The target was a FAS1-like dehydratase domain-containing protein from Mycobacterium xenopi, possibly just one domain of it. Its binding site lay along an exposed β-strand and the neighbouring helices and loops.

Target sequence: MTYRFVVEEGKIAEFAAAVGDDNPAHRDREAAAAQGFPAIPAPLTFCASSALWYRGPHPLAGRRLDLTRVLHGETEIELCRPLLAGDELIVEPTFAGTEEKQGQRGGRMRIHTLENTYRDAAGEVVLVERWRLVETATTVEA

Starting 70-residue minibinder: MRVEIKSPDGILILEKEGETIIVRFISNGIPFGEILADLLGQFPFLYKADEETREKLKKRFNEEAQKLMR

Here is the predicted structure of the unmutated complex.
């Protein structure tokens, strides 16, 4: 299942303010042009906001994860180019797989990889976002 | 170009290879519920950092990201 993610100047400005990014290119078309951008660029992590527009089931919903046994392991964003105001992207979330590993302290760990592929109107990949979540054998320490 | 920013919660890596930009955060294992509570995971590497450290690391990340975008 895919969803639409529209990159707008207002969303960019609000995201930049929330993350403390004061680069004027994110708010001012002339500042963006002076830095060589054809439109207002988004901060590099802006794609994380696209989850607000996803209405389908979470890719791991059927696995019934116990969140007390889930840790963040890694997030990777691979951009072919910065996102720009006016971009209309189609986002495809996929479950890329689960690896089992043996923990040093015993017990099995599962590493789940979620992958979001963002394509432009021509169908070209603009960025890929990957999340690796670690499911532990026991409740994570408080 | 490659920059590593270390924090109490892990390491943030910023790279540029040709025109491709890679942002990677490798954590020391952050409880998933804490990531969701921390602004939808915008800065998961700041979970255990105190406020002063958070502001320093956010500023450094934003400065390095700005360099890569050029």
């Amino acid at each position: 299942m895919t969803y639409r993610f529209v990159v707008e100047e207002g969303k960019i400005a609000e995201f930049a303010a929330a993350v403390g990014d004061d680069n004027p290119a994110h708010r001012d078309r002339e500042a963006a042009a002076a830095q060589g951008f054809p439109a207002i660029p988004a901060p590099l992590t802006f794609c994380a906001s696209s989850a607000l527009w996803y209405r389908g089931p979470h890719p791991l919903a059927g696995r019934r994860l116990d969140l007390t046994r889930v840790l963040h392991g890694e997030t990777e964003i691979e951009l072919c180019r910065p996102l720009l105001a006016g971009d209309e992207l189609i986002v495809e979330p996929t479950f890329a797989g689960t690896e089992e590993k043996q923990g040093q302290r015993g017990g099995r760990m599962r590493i789940h990889t979620l992958e979001n592929t963002y394509r432009d109107a021509a169908g070209e990949v603009v960025l890929v976002e990957r999340w690796r979540l670690v499911e532990t054998a026991t409740t994570v320490e408080a | 170009m490659r920059v590593e920013i270390k924090s109490p919660d892990g390491i943030l890596i910023l790279e540029k290879e040709g025109e491709t930009i890679i942002v990677r955060f490798i954590s020391n294992g952050i409880p998933f519920g804490e990531i969701l509570a921390d602004l939808l995971g915008q800065f998961p590497f700041l979970y255990k950092a105190d406020e002063e450290t958070r502001e320093k690391l956010k500023k450094r990340f934003n400065e390095e990201a700005q360099k890569l975008m050029r």

The binder's third strand paired with the target strand running from Val70 to Leu79, while its third helix lay against the target's Leu44, Thr45 and nearby loops. All structures here were computed, and every judgement of binding came from a prediction, not a measurement. Each mutant was made from the working design, meaning the best so far, and compared with it.

The first substitution was L39P, in the binder's second helix, where Leu39 had no consistent contact with the target. The mutant's predicted hold was firmer, and it became the working design. Pro39 only grazed the target's Ala48, and the binder's Phe32 lost contact with target Leu67. Proline restricts the backbone and may have steadied the local shape, but the contacts did not explain the gain.

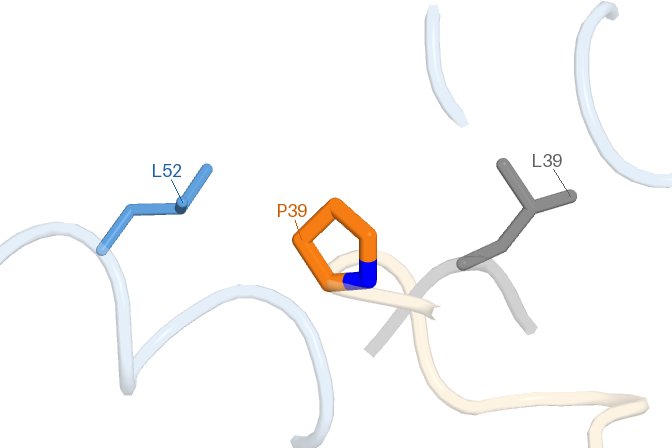
L39P near target Leu52, with the old binder overlaid on the new pose, the old side chain gray, the new one orange and target residues blue. In every panel, a dashed line is a polar contact in that particular model; the text follows the consensus of the predictions, so the two can differ.

Next came L14F and F25Y. Leu14, on the binder's second strand, brushed target Leu44, while Phe25, on the pairing strand, lay against target His72 and shared a backbone hydrogen bond with Thr75. Predicted affinity decreased, and the pair was dropped. Both new residues kept the old contacts. Elsewhere, binder Leu68 reached target Leu44 and binder Thr20 left target Glu78, but neither shift clearly accounted for the result.

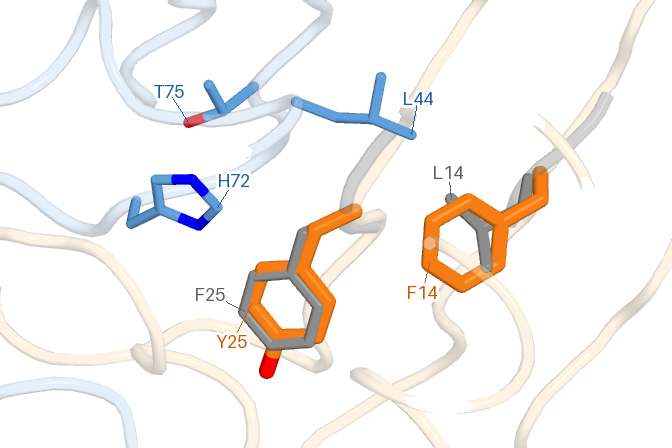
L14F and F25Y with target Leu44, His72 and Thr75.

I21V and V23A shortened side chains on the pairing strand. Both original residues rested on target Leu44, and Ile21 also touched Leu79. The modelled interface bound about as well as before, so the working design stayed. Val21 kept Leu44 but lost its packing against Leu79, and Ala23 no longer reached Leu44. Their backbone hydrogen bonds to target Leu79 and Ile77 survived, which probably explained the tolerance: strand pairing runs through the main chain.

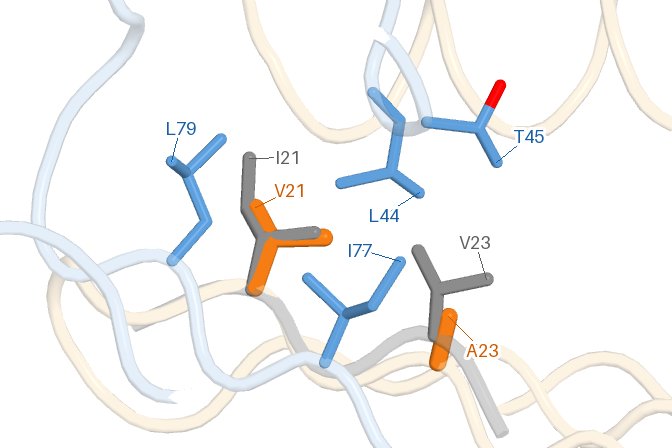
I21V and V23A with target Leu44, Thr45, Ile77 and Leu79.

R24S was combined with A65L. On the pairing strand, Arg24 formed salt bridges with target Glu74 and Glu76, and in the third helix Ala65 sat against target Leu44. The change seemed to hurt predicted binding badly and was discarded. Ser24, short and neutral, could only skim the glutamates. Leu65 still met Leu44, but the binder's Ile21 lost its packing on target Leu44 and Leu79. Lost charge pairing, crowding by leucine, or both could have been responsible.

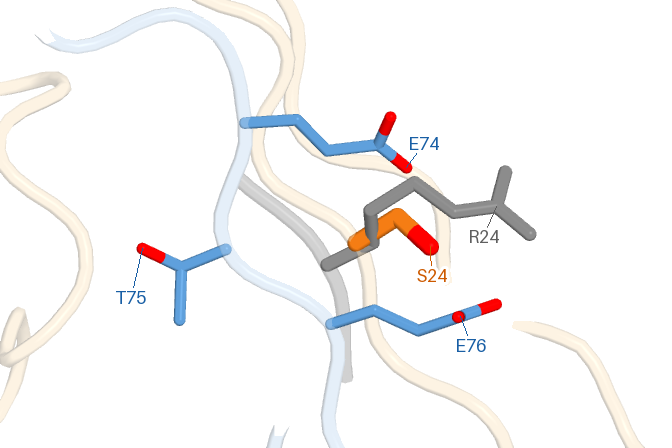
R24S with target Glu74, Thr75 and Glu76.

L40R and F61H altered the binder's second and third helices. Leu40 lightly touched target Phe15, Ala48 and Ser49, and Phe61 packed against target Thr45. Binding was predicted to weaken, and neither substitution was kept. Arg40 settled against Phe15, whereas His61 made only slight contact with Thr45. Both put polar groups in place of hydrophobic ones, which may have suited this largely nonpolar surface poorly.

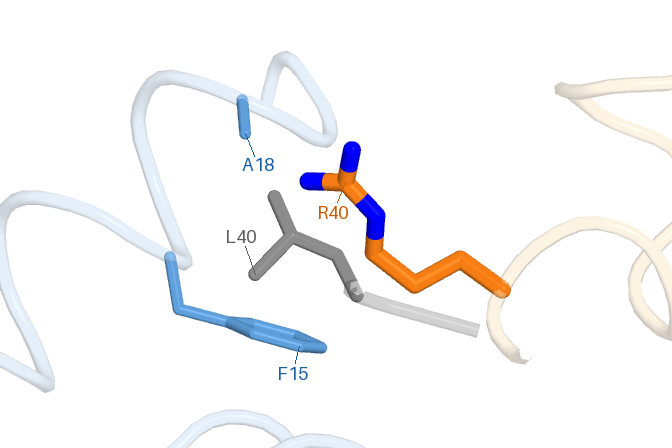
L40R with target Phe15 and Ala18, the old binder overlaid on the new pose.

Another mutant paired G29T with A65L. Gly29, in the loop after the pairing strand, grazed target Leu71 and His72, and Ala65 rested on target Leu44. The computed hold was far looser, so the working design stood. Thr29 added no contact. Leu65 reached target Phe37 and Pro82 as well as Leu44, yet binder Ile21 again lost its packing on Leu44 and Leu79. That recurring loss suggested that leucine was wedging the interface apart, although replacing glycine may also have strained the loop.

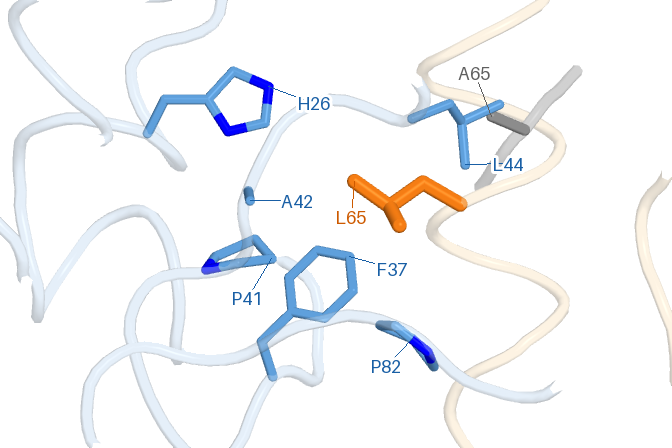
A65L with target His26, Phe37, Pro41, Ala42, Leu44 and Pro82.

I22T changed a pairing-strand residue that lay against target Glu76. Affinity was expected to stay about the same, and the substitution was not adopted. Thr22 made the same contact. Threonine, like isoleucine, is β-branched and suits a strand, and this spot beside an acidic residue apparently did not need a hydrophobic side chain.

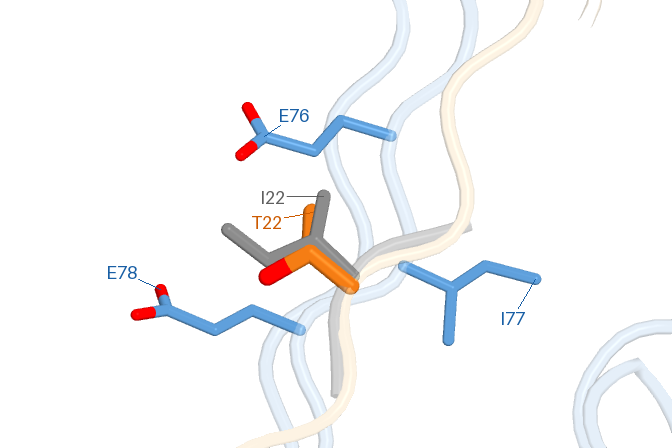
I22T with target Glu76, Ile77 and Glu78.

F32L came with P39V. Phe32, in the binder's first helix, packed against target Val70 and Leu133 and made a backbone hydrogen bond to Val70, while Pro39 just reached target Ala48. The interface was predicted to bind worse, and the mutant was set aside. Leu32 retained its contacts with Val70 but lost Leu133, and Val39 had no lasting contact. Either the smaller side chain on this hydrophobic patch or the removal of the helpful proline could have caused the decline.

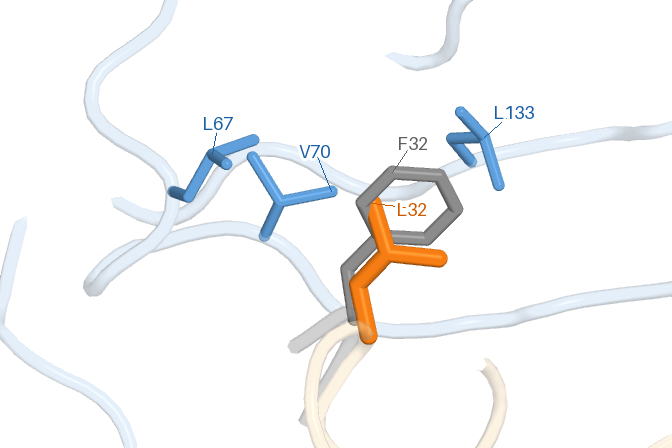
F32L with target Leu67, Val70 and Leu133.

F25Y was then tried with R70K. Phe25 contacted target His72 and Thr75, and the binder's terminal Arg70 brushed target Gln35. The change seemed to do little in the prediction and was not carried forward. Tyr25 and Lys70 reproduced the old contacts, as conservative substitutions often do. With tyrosine tolerated here, L14F became the likelier cause of the earlier decline with L14F and F25Y.

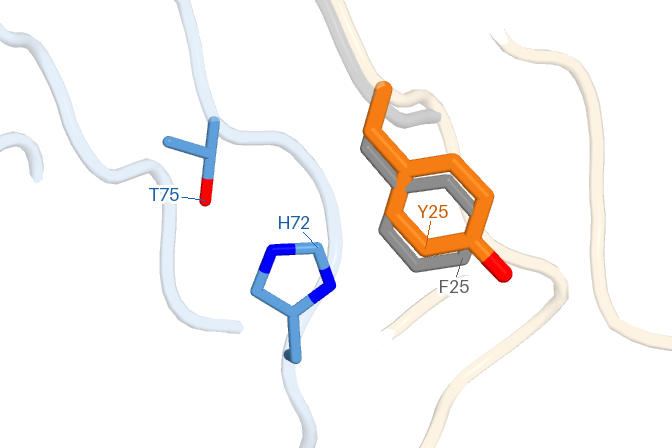
F25Y with target His72 and Thr75.

E19M and I22F followed. Glu19, in the loop before the pairing strand, lightly touched target Leu79 and Cys80, and Ile22 lay against target Glu76. Predicted binding was essentially unchanged, as was the working design. Met19 remained peripheral, while Phe22 spanned Glu76 and Glu78. However, binder Arg24 lost its salt bridge to target Glu74, and binder Ile21 its packing on Leu79, so gains and losses may have cancelled.

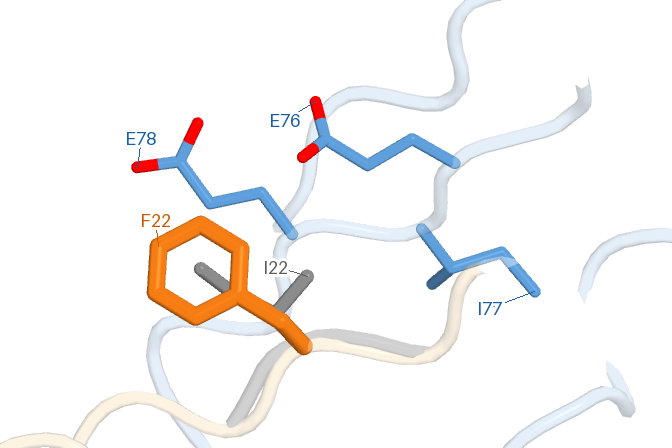
I22F with target Glu76, Ile77 and Glu78.

L14H and G29D replaced binder residues with only glancing contacts, Leu14 to target Leu44 and Gly29 to target Leu71 and His72. The modelled hold was much looser, and both were rejected. His14 had no regular contact with the target, while Asp29 formed a salt bridge with target Arg105, showing that a new ion pair need not mean a better design. Histidine may have disturbed the binder's own packing, or the loop may have needed glycine's flexibility. Neither was tested alone.

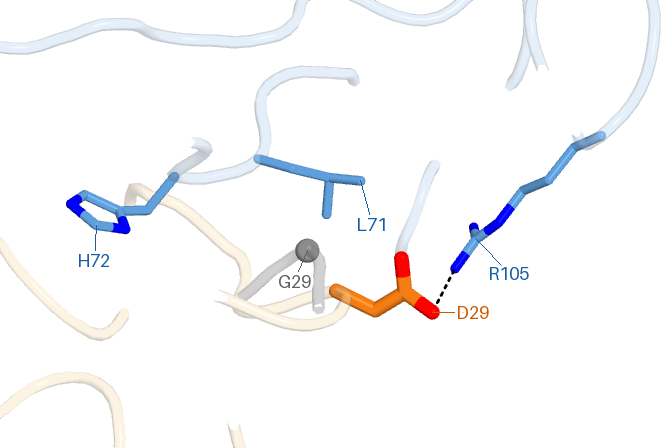
G29D with target Leu71, His72 and Arg105.

I22V and R24K revisited the pairing strand, where Ile22 touched target Glu76 and Arg24 paired with Glu74 and Glu76. Computed affinity stayed roughly level, and the working design was retained. Val22 touched Glu76 and Glu78, and Lys24 preserved the salt bridges. A long, positively charged side chain therefore appeared sufficient at binder position 24.

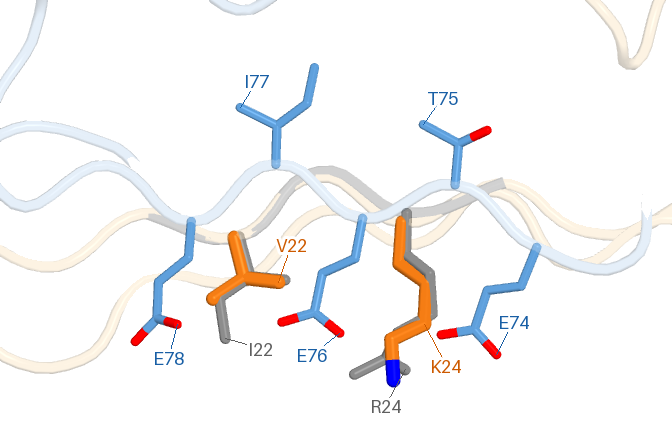
I22V and R24K with the target strand from Glu74 to Glu78.

I35V was combined with P44M. Ile35, in the binder's first helix, rested against target His72 and Trp131, while Pro44, in the second, made no sustained contact. The interface was predicted to bind better, and this mutant became the working design. Val35 kept the same partners, and Met44 reached target Ala18 and Val19. Binder Pro31 also gained target Val140, and binder Phe32 regained target Leu67. Methionine covering a hydrophobic patch was a plausible explanation, but the smaller valine may also have let the first helix settle.

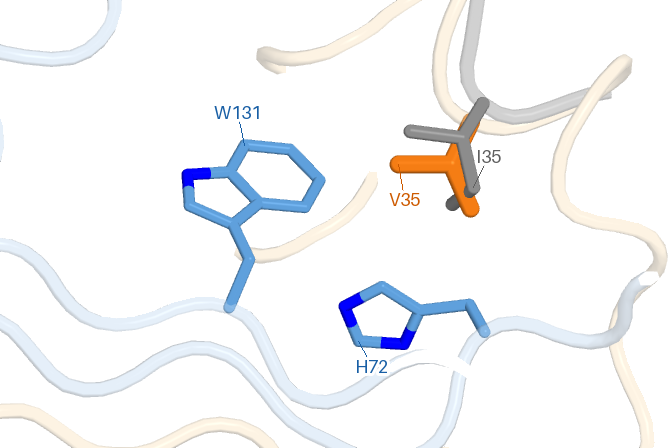
I35V with target His72 and Trp131.

K58N changed a residue in the binder's third helix that grazed target Val19. It seemed to make little difference to predicted binding and was left out. Asn58 hydrogen-bonded to the backbone of Val19, but binder Met44 lost contact with target Ala18, perhaps offsetting any benefit.

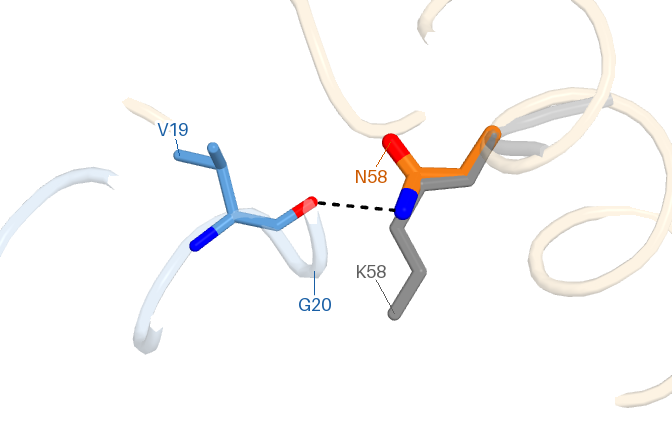
K58N with target Val19 and Gly20.

F32W enlarged a binder residue that by then nestled among target Leu67, Val70, Leu71, Trp131 and Leu133. Binding was predicted to weaken, so phenylalanine stayed. Trp32 kept its backbone hydrogen bond to Val70 and picked up His72, but lost Leu67 and Leu71. Binder Ser27 and Pro31 also gave up packing on target His72 and Val140, respectively. The larger ring probably fitted the pocket less well and shifted its neighbours.

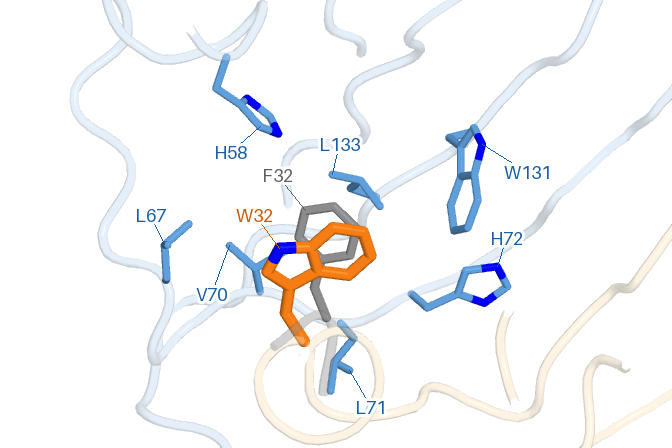
F32W with target Leu67, Val70, Leu71, His72, Trp131 and Leu133.

I30Y was paired with F32L. Ile30, in the binder's loop, made a backbone hydrogen bond to target His72, and Phe32 occupied the same hydrophobic pocket. The predicted hold was looser, and the mutant was not kept. Tyr30 preserved the hydrogen bond and added nothing, while Leu32 packed only against target Val70 and Leu133. Leucine probably underfilled the pocket, consistent with the earlier F32L mutant, although each carried another substitution.

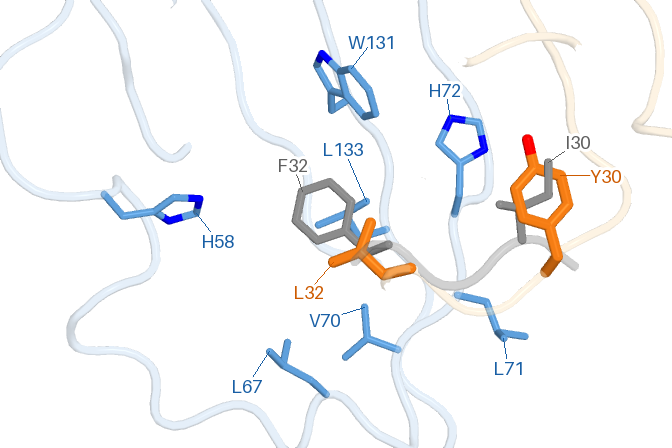
I30Y and F32L with target Leu67, Val70, Leu71, His72, Trp131 and Leu133.

The best design overall carried L39P, I35V and P44M. It had a confidently modelled interface and was predicted to bind far better than the start.

Final sequence: MRVEIKSPDGILILEKEGETIIVRFISNGIPFGEVLADPLGQFMFLYKADEETREKLKKRFNEEAQKLMR

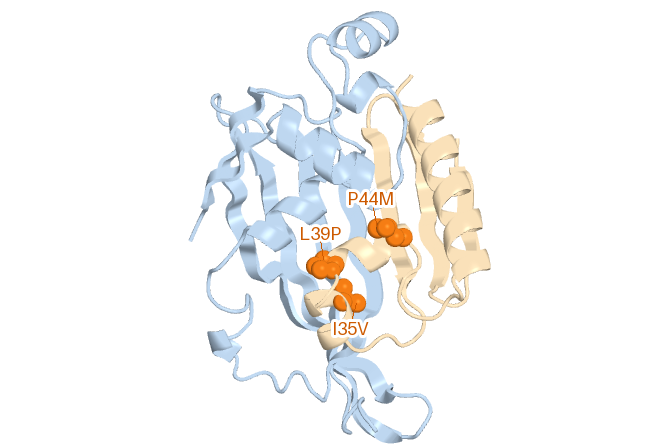
The final complex, with the target pale blue, the binder pale orange and the side chains that differ from the start as orange spheres.

For this target, the predictions favored backbone pairing of binder residues 21, 23, 25, 27, 30 and 32 along the target's Val70 to Leu79. Side chains on the pairing strand had some freedom: smaller ones were accepted at 21 and 23, varied ones at 22, and tyrosine at 25. Position 24 suited arginine or lysine, facing the target's Glu74 and Glu76.

Beyond the strand, the predictions favored well-fitted hydrophobic residues. These were phenylalanine at binder position 32, in the pocket lined by target Leu67, Val70, Trp131 and Leu133, and valine at 35 together with methionine at 44, the latter covering target Ala18 and Val19. Proline was preferred at 39. A small residue at 65 appeared to suit target Leu44, beside the extensive contacts of the binder's unvaried Met69.

The clearest thing to avoid was tryptophan at binder position 32. On the less direct evidence of paired substitutions, the predictions also argued against leucine at 32 or 65, removing the charge at 24, polar residues at 40 and 61, and replacing Leu14 or Gly29.